Engineer: What surface does the binder cover, and what are we starting from?

Analyst: It covers a largely hydrophobic helical face, with neighbouring loops, on the molecular chaperone HtpG from Cytophagales. All structures and binding outcomes here are computed, not measured.

Engineer: The target sequence is: MKEIFNKAINNKTYTVEVEGLSPEELPVTITMEEFMRRMKEMAATGGGGMGFYGSLPDAYKVAINGNHPAVDKVLKAATEEEKIKIAKQSFDLALLSQGLLTGKDLTAFVKRSVELL

The starting minibinder, our first template, is: SPPPGSPAGLAEAARDERLLRRLKRRFVVVGIELLSHPSGEVRRQFGEVWRELLEVLARREAREAAAQ

Predicted starting complex, target first:
């Protein structure tokens, strides 16, 4: 499961973990890791070299809800290609829910959603 | 489509932005239903909304490119 999502995300700033959450919660959730959040907060209050801390990449935890039907669909897909597409859609939904999916990435997500029908 | 600065172009942009605003609150719900709802008819119905959205996004991108 984690391997498919790692391939779909293709971005090392995301650390993927599988969790057993309510099936009513989102299929994927993204949170900023606590250490990086504290470092960015310190930088925002003028606690040092703003250019250095302001240029640090965000570090995010990606929680995959193993109990969600969309994640079950990833497990049941016939090919790795299909698994990666469904995983990508699920991850992009998490970005969208947090306002992180914009511009051409949003357009691609919408187009892919129509194509997967 | 009408030229971006024309009265018709401004009206189209305004309609597009109203549609985007209405759909933003539902983007995640529609996306989930398209991905995993068990009924193909329900997924098809959500898909029609998404096709309209795709056209709006394409026009918005074209306007942004023209503004450069």
């Amino acid at each position: 499961m984690k391997e498919i999502f790692n391939k779909a995300i293709n971005n090392k700033t995301y650390t993927v973990e599988v969790e057993g959450l309510s099936p009513e919660e989102l299929p994927v959730t993204i949170t900023m890791e606590e250490f990086m959040r504290r470092m960015k907060e310190m930088a925002a209050t003028g606690g040092g070299g703003m250019g250095f801390y302001g240029s640090l990449p965000d570090a995010y935890k990606v929680a995959i809800n193993g109990n969600h039907p969309a994640v079950d669909k990833v497990l049941k897909a016939a090919t790795e290609e299909e698994k990666i597409k469904i995983a990508k859609q699920s991850f992009d939904l998490a970005l969208l829910s947090q306002g992180l999916l914009t511009g051409k990435d949003l357009t691609a997500f919408v187009k892919r959603s129509v194509e997967l029908l | 489509s009408p030229p971006p600065g024309s009265p018709a172009g401004l009206a189209e942009a305004a309609r597009d932005e109203r549609l985007l605003r209405r759909l933003k609150r539902r983007f995640v719900v529609v996306g989930i239903e398209l991905l995993s709802h068990p009924s193909g008819e329900v997924r098809r119905q959500f898909g029609e909304v998404w096709r309209e959205l795709l056209e709006v996004l394409a026009r918005r991108e074209a306007r942004e490119a023209a503004a450069q």

Does L34G bring about stronger binding?

Analyst: No, predicted binding weakens. Binder L34, in the first helix, rests against target L117. Glycine removes that side chain and may loosen the helix, and the variant cannot be placed reliably.

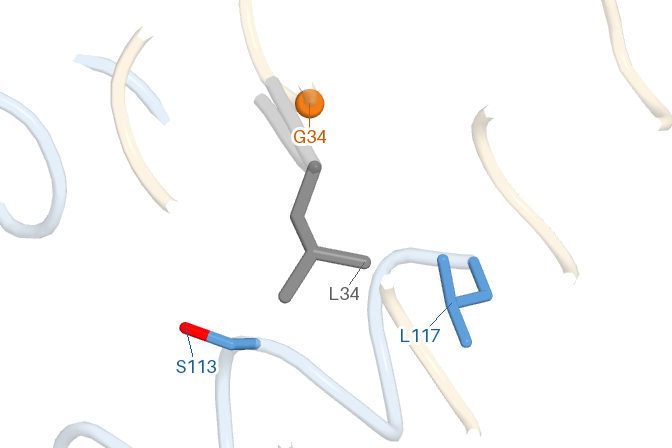
L34G, overlaid on the earlier pose near target S113 and L117, with the old side chain gray, the new orange and target residues blue. Dashes in these pictures mark polar contacts in a single prediction; the description keeps to bonds found in a majority of the models.

Engineer: Does E61D give better affinity than the template has?

Analyst: Yes, better predicted affinity, so it becomes the template. The shorter acid, in the second helix, keeps the hydrogen bond to target T107 but loses its packing there. The contacts don't explain the gain.

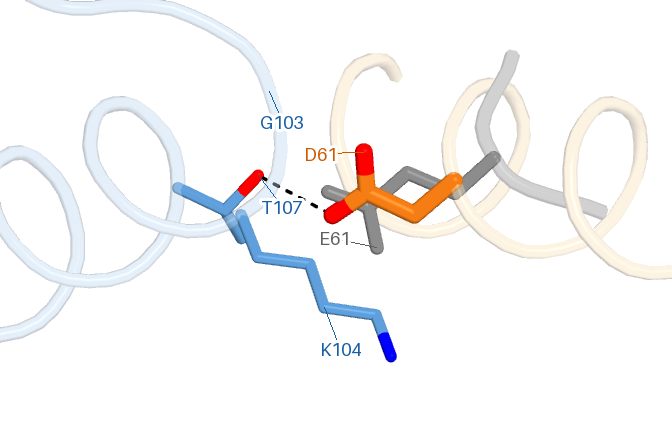
E61D beside target G103, K104 and T107.

Engineer: What does G31Y do to binding?

Analyst: It enhances predicted binding and is kept. Glycine only grazes target L93, whereas tyrosine lies against target Q89, L93, F109 and S113 and hydrogen-bonds to Q89. The pose shifts, and binder L35 loses its hydrogen bond to target K73. The ring probably fills vacant hydrophobic space.

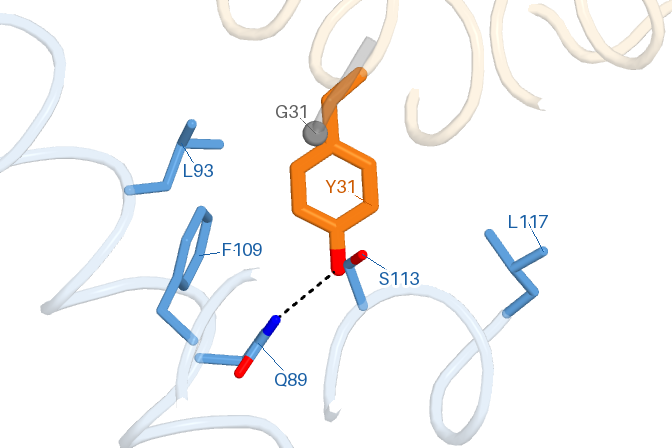
G31Y among target Q89, L93, F109, S113 and L117.

Engineer: With K24S/I32R/H37R, does binding drop?

Analyst: No, it is predicted to climb, and all three carry forward. Binder R32 trades isoleucine's contact with target L93 for a loop, touching target L26 and hydrogen-bonding to the backbone of E24. Binder S24 retreats from target L96 and L106, while R37, in the binder's loop, just brushes target E24. Binder R60 also gains a hydrogen bond to target T107. This trial cannot apportion the credit.

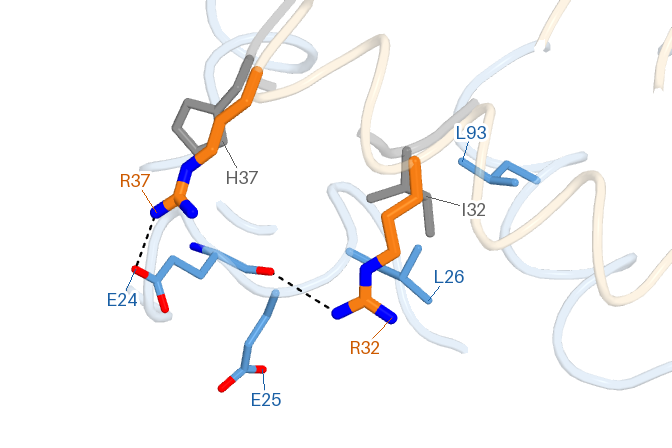
I32R and H37R near target E24, E25, L26 and L93.

Engineer: Is L53V/L57E/D61T harmful or helpful?

Analyst: Very harmful, the prediction suggests. Valine scarcely reaches target V110, which binder L53 covered. Binder E57 also loses V110 and puts a charge against target L106, while T61 makes no lasting contact. Binder R60 loses its hydrogen bonds too. Poorer hydrophobic cover is a plausible cause.

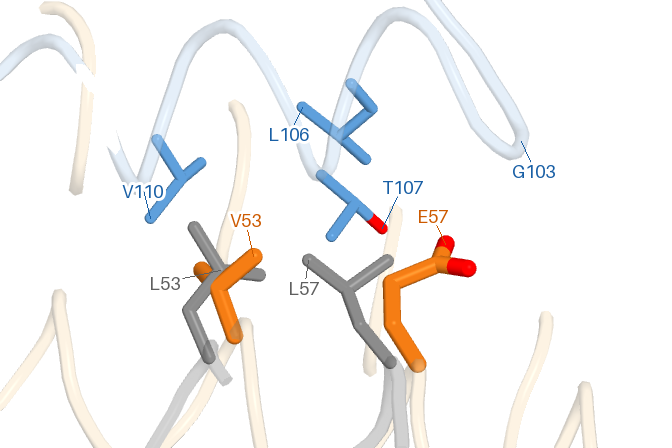
L57E and L53V facing target G103, L106, T107 and V110.

Engineer: Does Q45E/E48S/W50I help or hurt?

Analyst: It helps in the model, giving a new template. Binder positions 45 and 48 stay clear of the target. Isoleucine gives up tryptophan's hydrogen bond to the backbone of target V110, but nestles against V110, S113 and V114. A compact hydrophobe may fit this helix better, though W50I isn't tested alone.

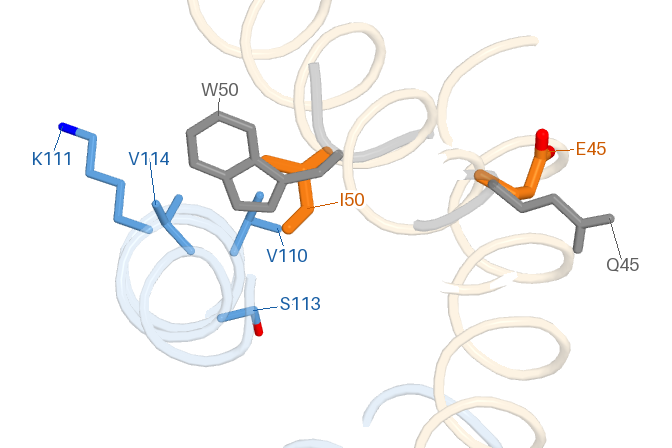
W50I and Q45E with target V110, K111, S113 and V114.

Engineer: Does L35M/F46W/L57I strengthen binding?

Analyst: No, modelled binding weakens sharply. Methionine loses the hold of binder L35 on target P27 and H68. Binder F46 spans target S113, L116 and L117, but tryptophan retains only L117. Although binder I57 adds target L106 to its T107 contact, binder Y31 loses its hydrogen bond to target Q89. Several of these losses could contribute.

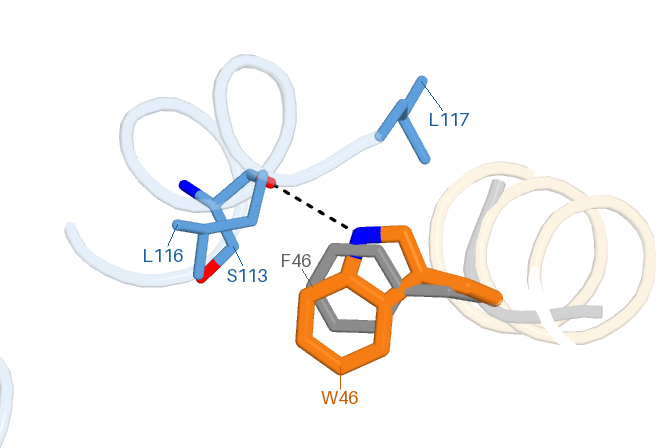
F46W beside target S113, L116 and L117.

Engineer: Does S24K/R32A/V49L improve affinity?

Analyst: No, predicted affinity is poorer. Binder position 24 meets target L96 either way, and 49 stays off the interface. Alanine at 32 loses the hydrogen bond to target E24 and most contact with L26, making it the likeliest culprit.

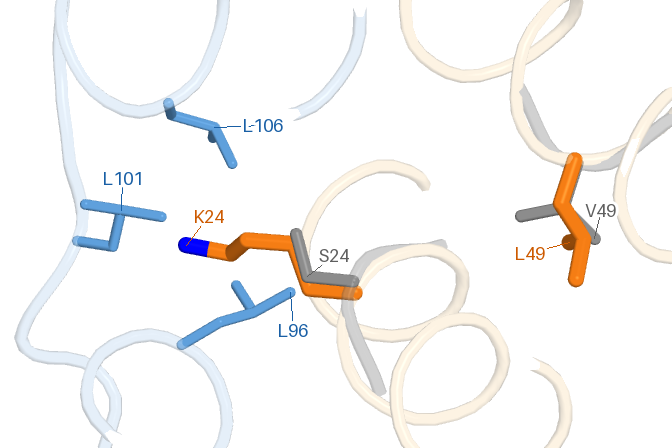
S24K and V49L with target L96, L101 and L106.

Engineer: What is the effect of F46V alone?

Analyst: It greatly impairs predicted binding. Valine keeps target L117 but loses S113 and L116, and binder R43 loses its hydrogen bond to that L116's backbone. Phenylalanine's broad ring seems to support the neighbouring contacts at the target's C-terminal end.

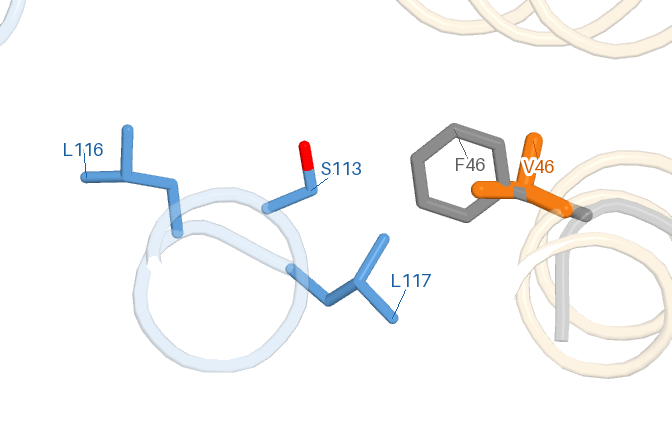
F46V beside target S113, L116 and L117.

Engineer: Does binding drop with R32L?

Analyst: Yes, it drops in the prediction. Leucine settles against target P27 and L93, giving up L26 and the E24 backbone hydrogen bond, while binder L35 loses target P27 and H68. A long hydrogen-bond donor appears to suit this acidic loop better than another hydrophobe.

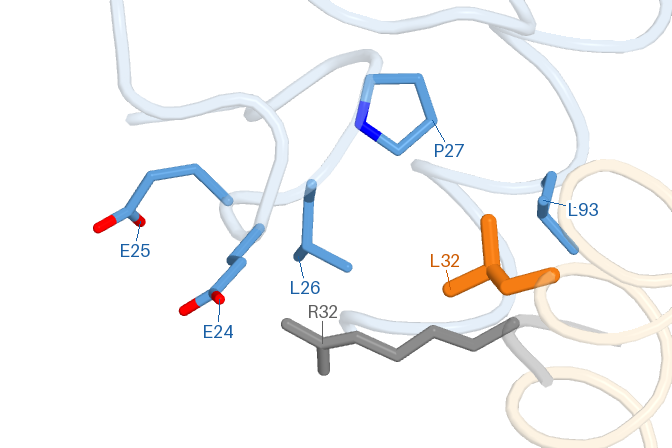
R32L near target E24, E25, L26, P27 and L93.

Engineer: Is S24V/L57V/R60M helpful or harmful?

Analyst: Strongly harmful, as computed. The binder's valines preserve the contacts of 24 with target L96 and 57 with target T107. Methionine, however, loses binder R60's contact with target G103 and its hydrogen bond to T107. That may be the main cost, though it isn't isolated.

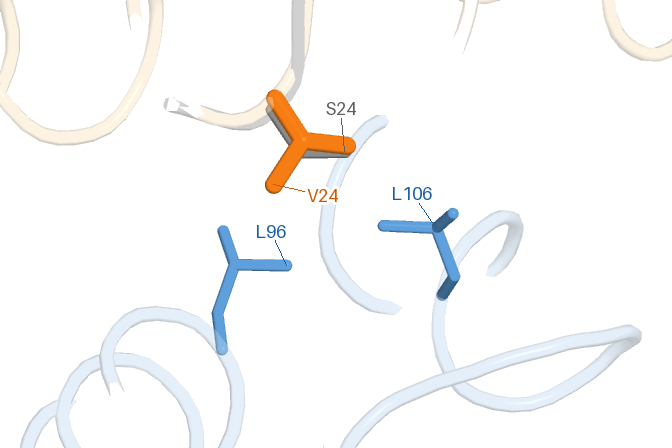
S24V near target L96 and L106.

Engineer: Does F27W/R32Y/L53A help or hurt?

Analyst: It is predicted to hurt badly. In the template, binder F27 meets target F109 and S113, R32 holds the target loop, and L53 covers target V110. The variant has no dependable pose, so contacts cannot identify the cause.

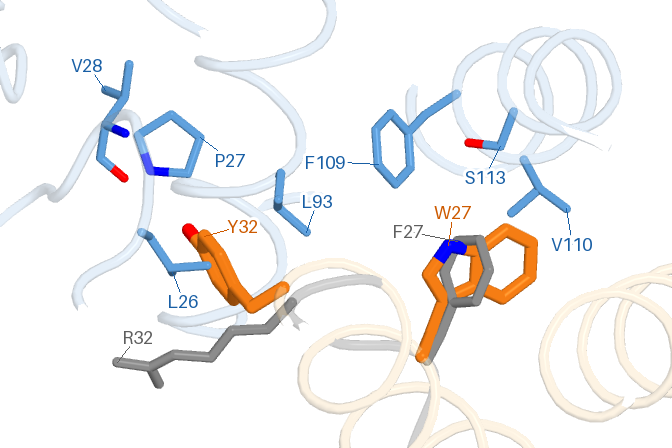
R32Y and F27W, overlaid on the earlier pose near target L26, P27, L93, F109 and S113.

Engineer: Does I50D produce stronger binding?

Analyst: No, predicted binding is far weaker. Aspartate hydrogen-bonds to target S113 but abandons isoleucine's packing with V110, S113 and V114. That bond probably cannot repay placing a charge between the target's valines.

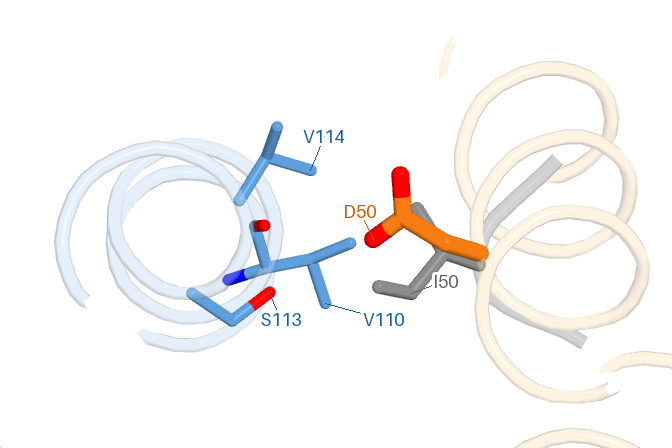
I50D facing target V110, S113 and V114.

Engineer: Does Y31W/L35A/F46K give better affinity?

Analyst: No, much poorer expected affinity. Binder W31 keeps target L93 and reaches L26, P27, H68 and L117, but forfeits F109, L116 and the Q89 hydrogen bond. Binder A35 loses touch with the target, and K46 replaces the ring's packing with a hydrogen bond to target S113's backbone. The new contacts apparently don't compensate.

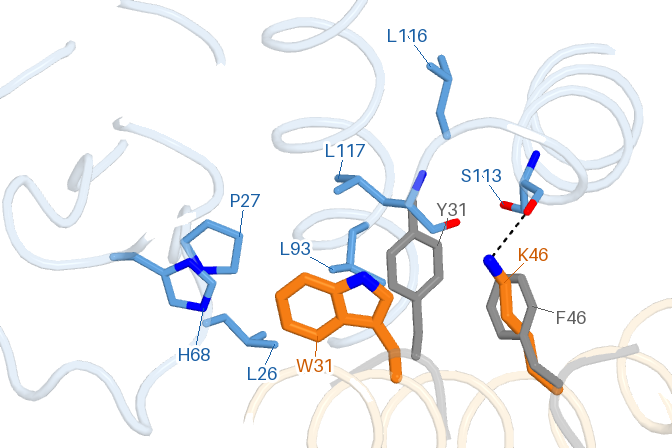
Y31W and F46K among target L26, P27, H68, L93, S113, L116 and L117.

Engineer: How does L20V affect binding?

Analyst: It leaves predicted binding about unchanged, so the template stays. Valine hardly reaches target L106, which leucine contacts. Either that contact matters little, or new ones offset it: binder F27 with target L96, and binder L54 with target K111.

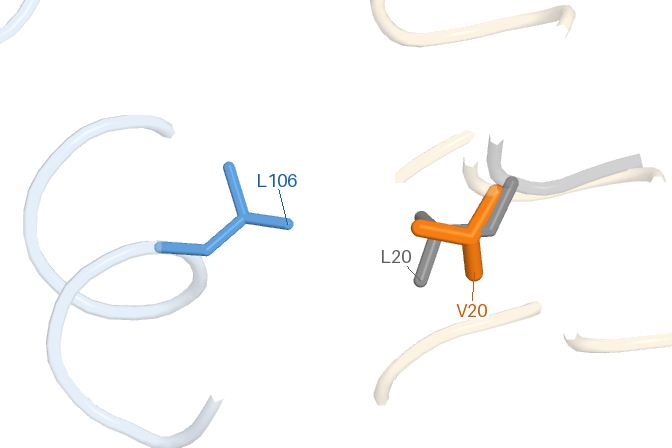
L20V beside target L106.

Engineer: With I50E, does binding drop?

Analyst: Yes, modelled binding drops steeply. Glutamate only skims target V110, S113 and V114, where isoleucine sits snugly. As with aspartate, a carboxylate seems ill suited to this mostly nonpolar patch.

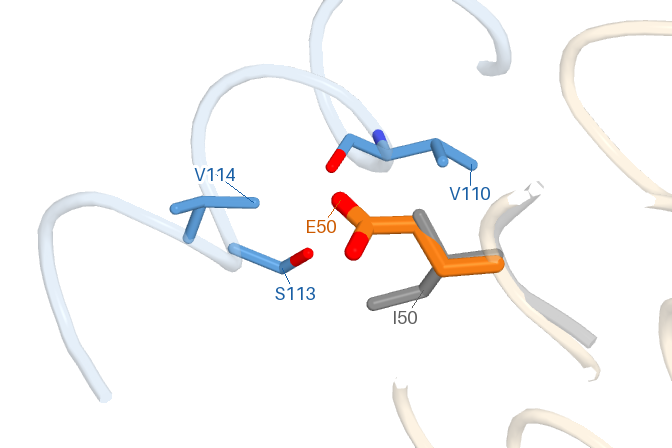
I50E facing target V110, S113 and V114.

Engineer: Is L53E harmful or helpful?

Analyst: Very harmful, by prediction. Glutamate still touches target V110, as leucine does, so the likely cost is partly burying a charge. Binder L20 also loses target L106, and binder R43 its hydrogen bond to target L116.

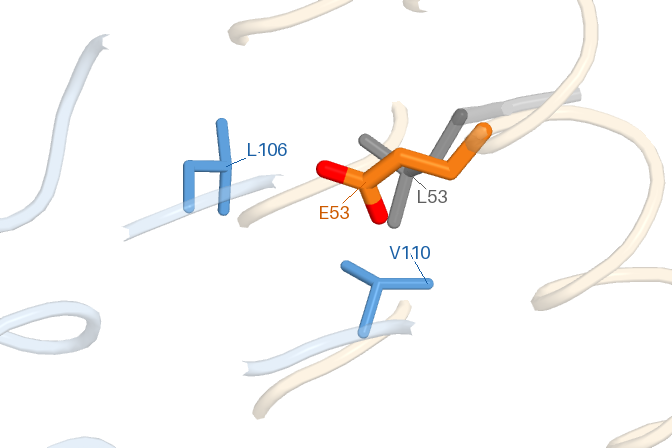
L53E near target L106 and V110.

Engineer: Does F27L/F46Y/L57A help or hurt?

Analyst: It hurts predicted binding heavily. Binder L27 keeps target F109 and exchanges S113 for L96. Binder Y46 hydrogen-bonds to target S113 but loses L116 and L117, while A57 all but leaves target T107. The damage may be shared, although every replacement tried for binder F46 loses target L116.

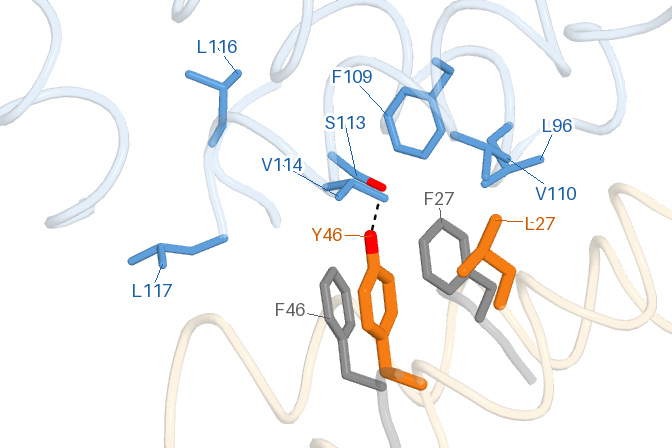
F46Y and F27L near target L96, F109, S113, L116 and L117.

Engineer: Which design is best overall?

Analyst: The one carrying K24S/G31Y/I32R/H37R/Q45E/E48S/W50I/E61D, predicted to bind far better than the start, with a confidently modelled interface.

Its sequence is: SPPPGSPAGLAEAARDERLLRRLSRRFVVVYRELLSRPSGEVRREFGSVIRELLEVLARRDAREAAAQ

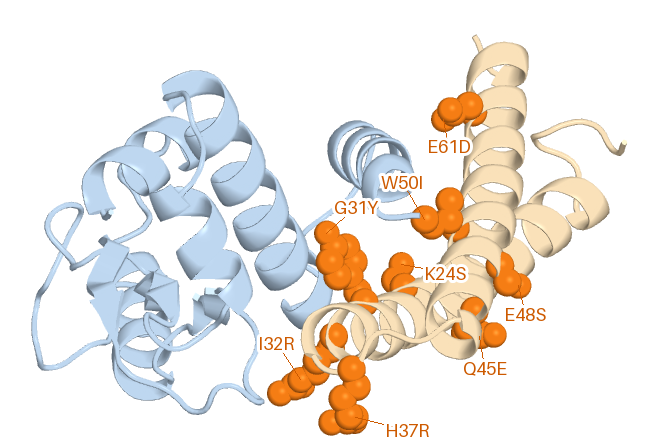
The final complex, with the target pale blue, the binder pale orange and side chains that differ from the start as orange spheres.

Engineer: What does this target want from a binder?

Analyst: The predictions favor a fitted hydrophobic centre with hydrogen bonds around its edge. On the binder's first helix, they favor tyrosine at 31, covering target L93 and F109 and bonding to Q89, and arginine at 32 for the backbone of target E24. On the second, they favor phenylalanine at 46 against target L116 and L117, and hydrophobes such as I50 and L53 over target V110. Binder F27, L35, L57 and R60 look worth keeping, though they change only in combined trials, while position 20 tolerates valine.

The predictions argue against acids at binder positions 50 and 53, valine at 46, leucine at 32 and, in the starting design, glycine at 34. They also discourage trading central hydrophobic packing for a hydrogen bond to target S113.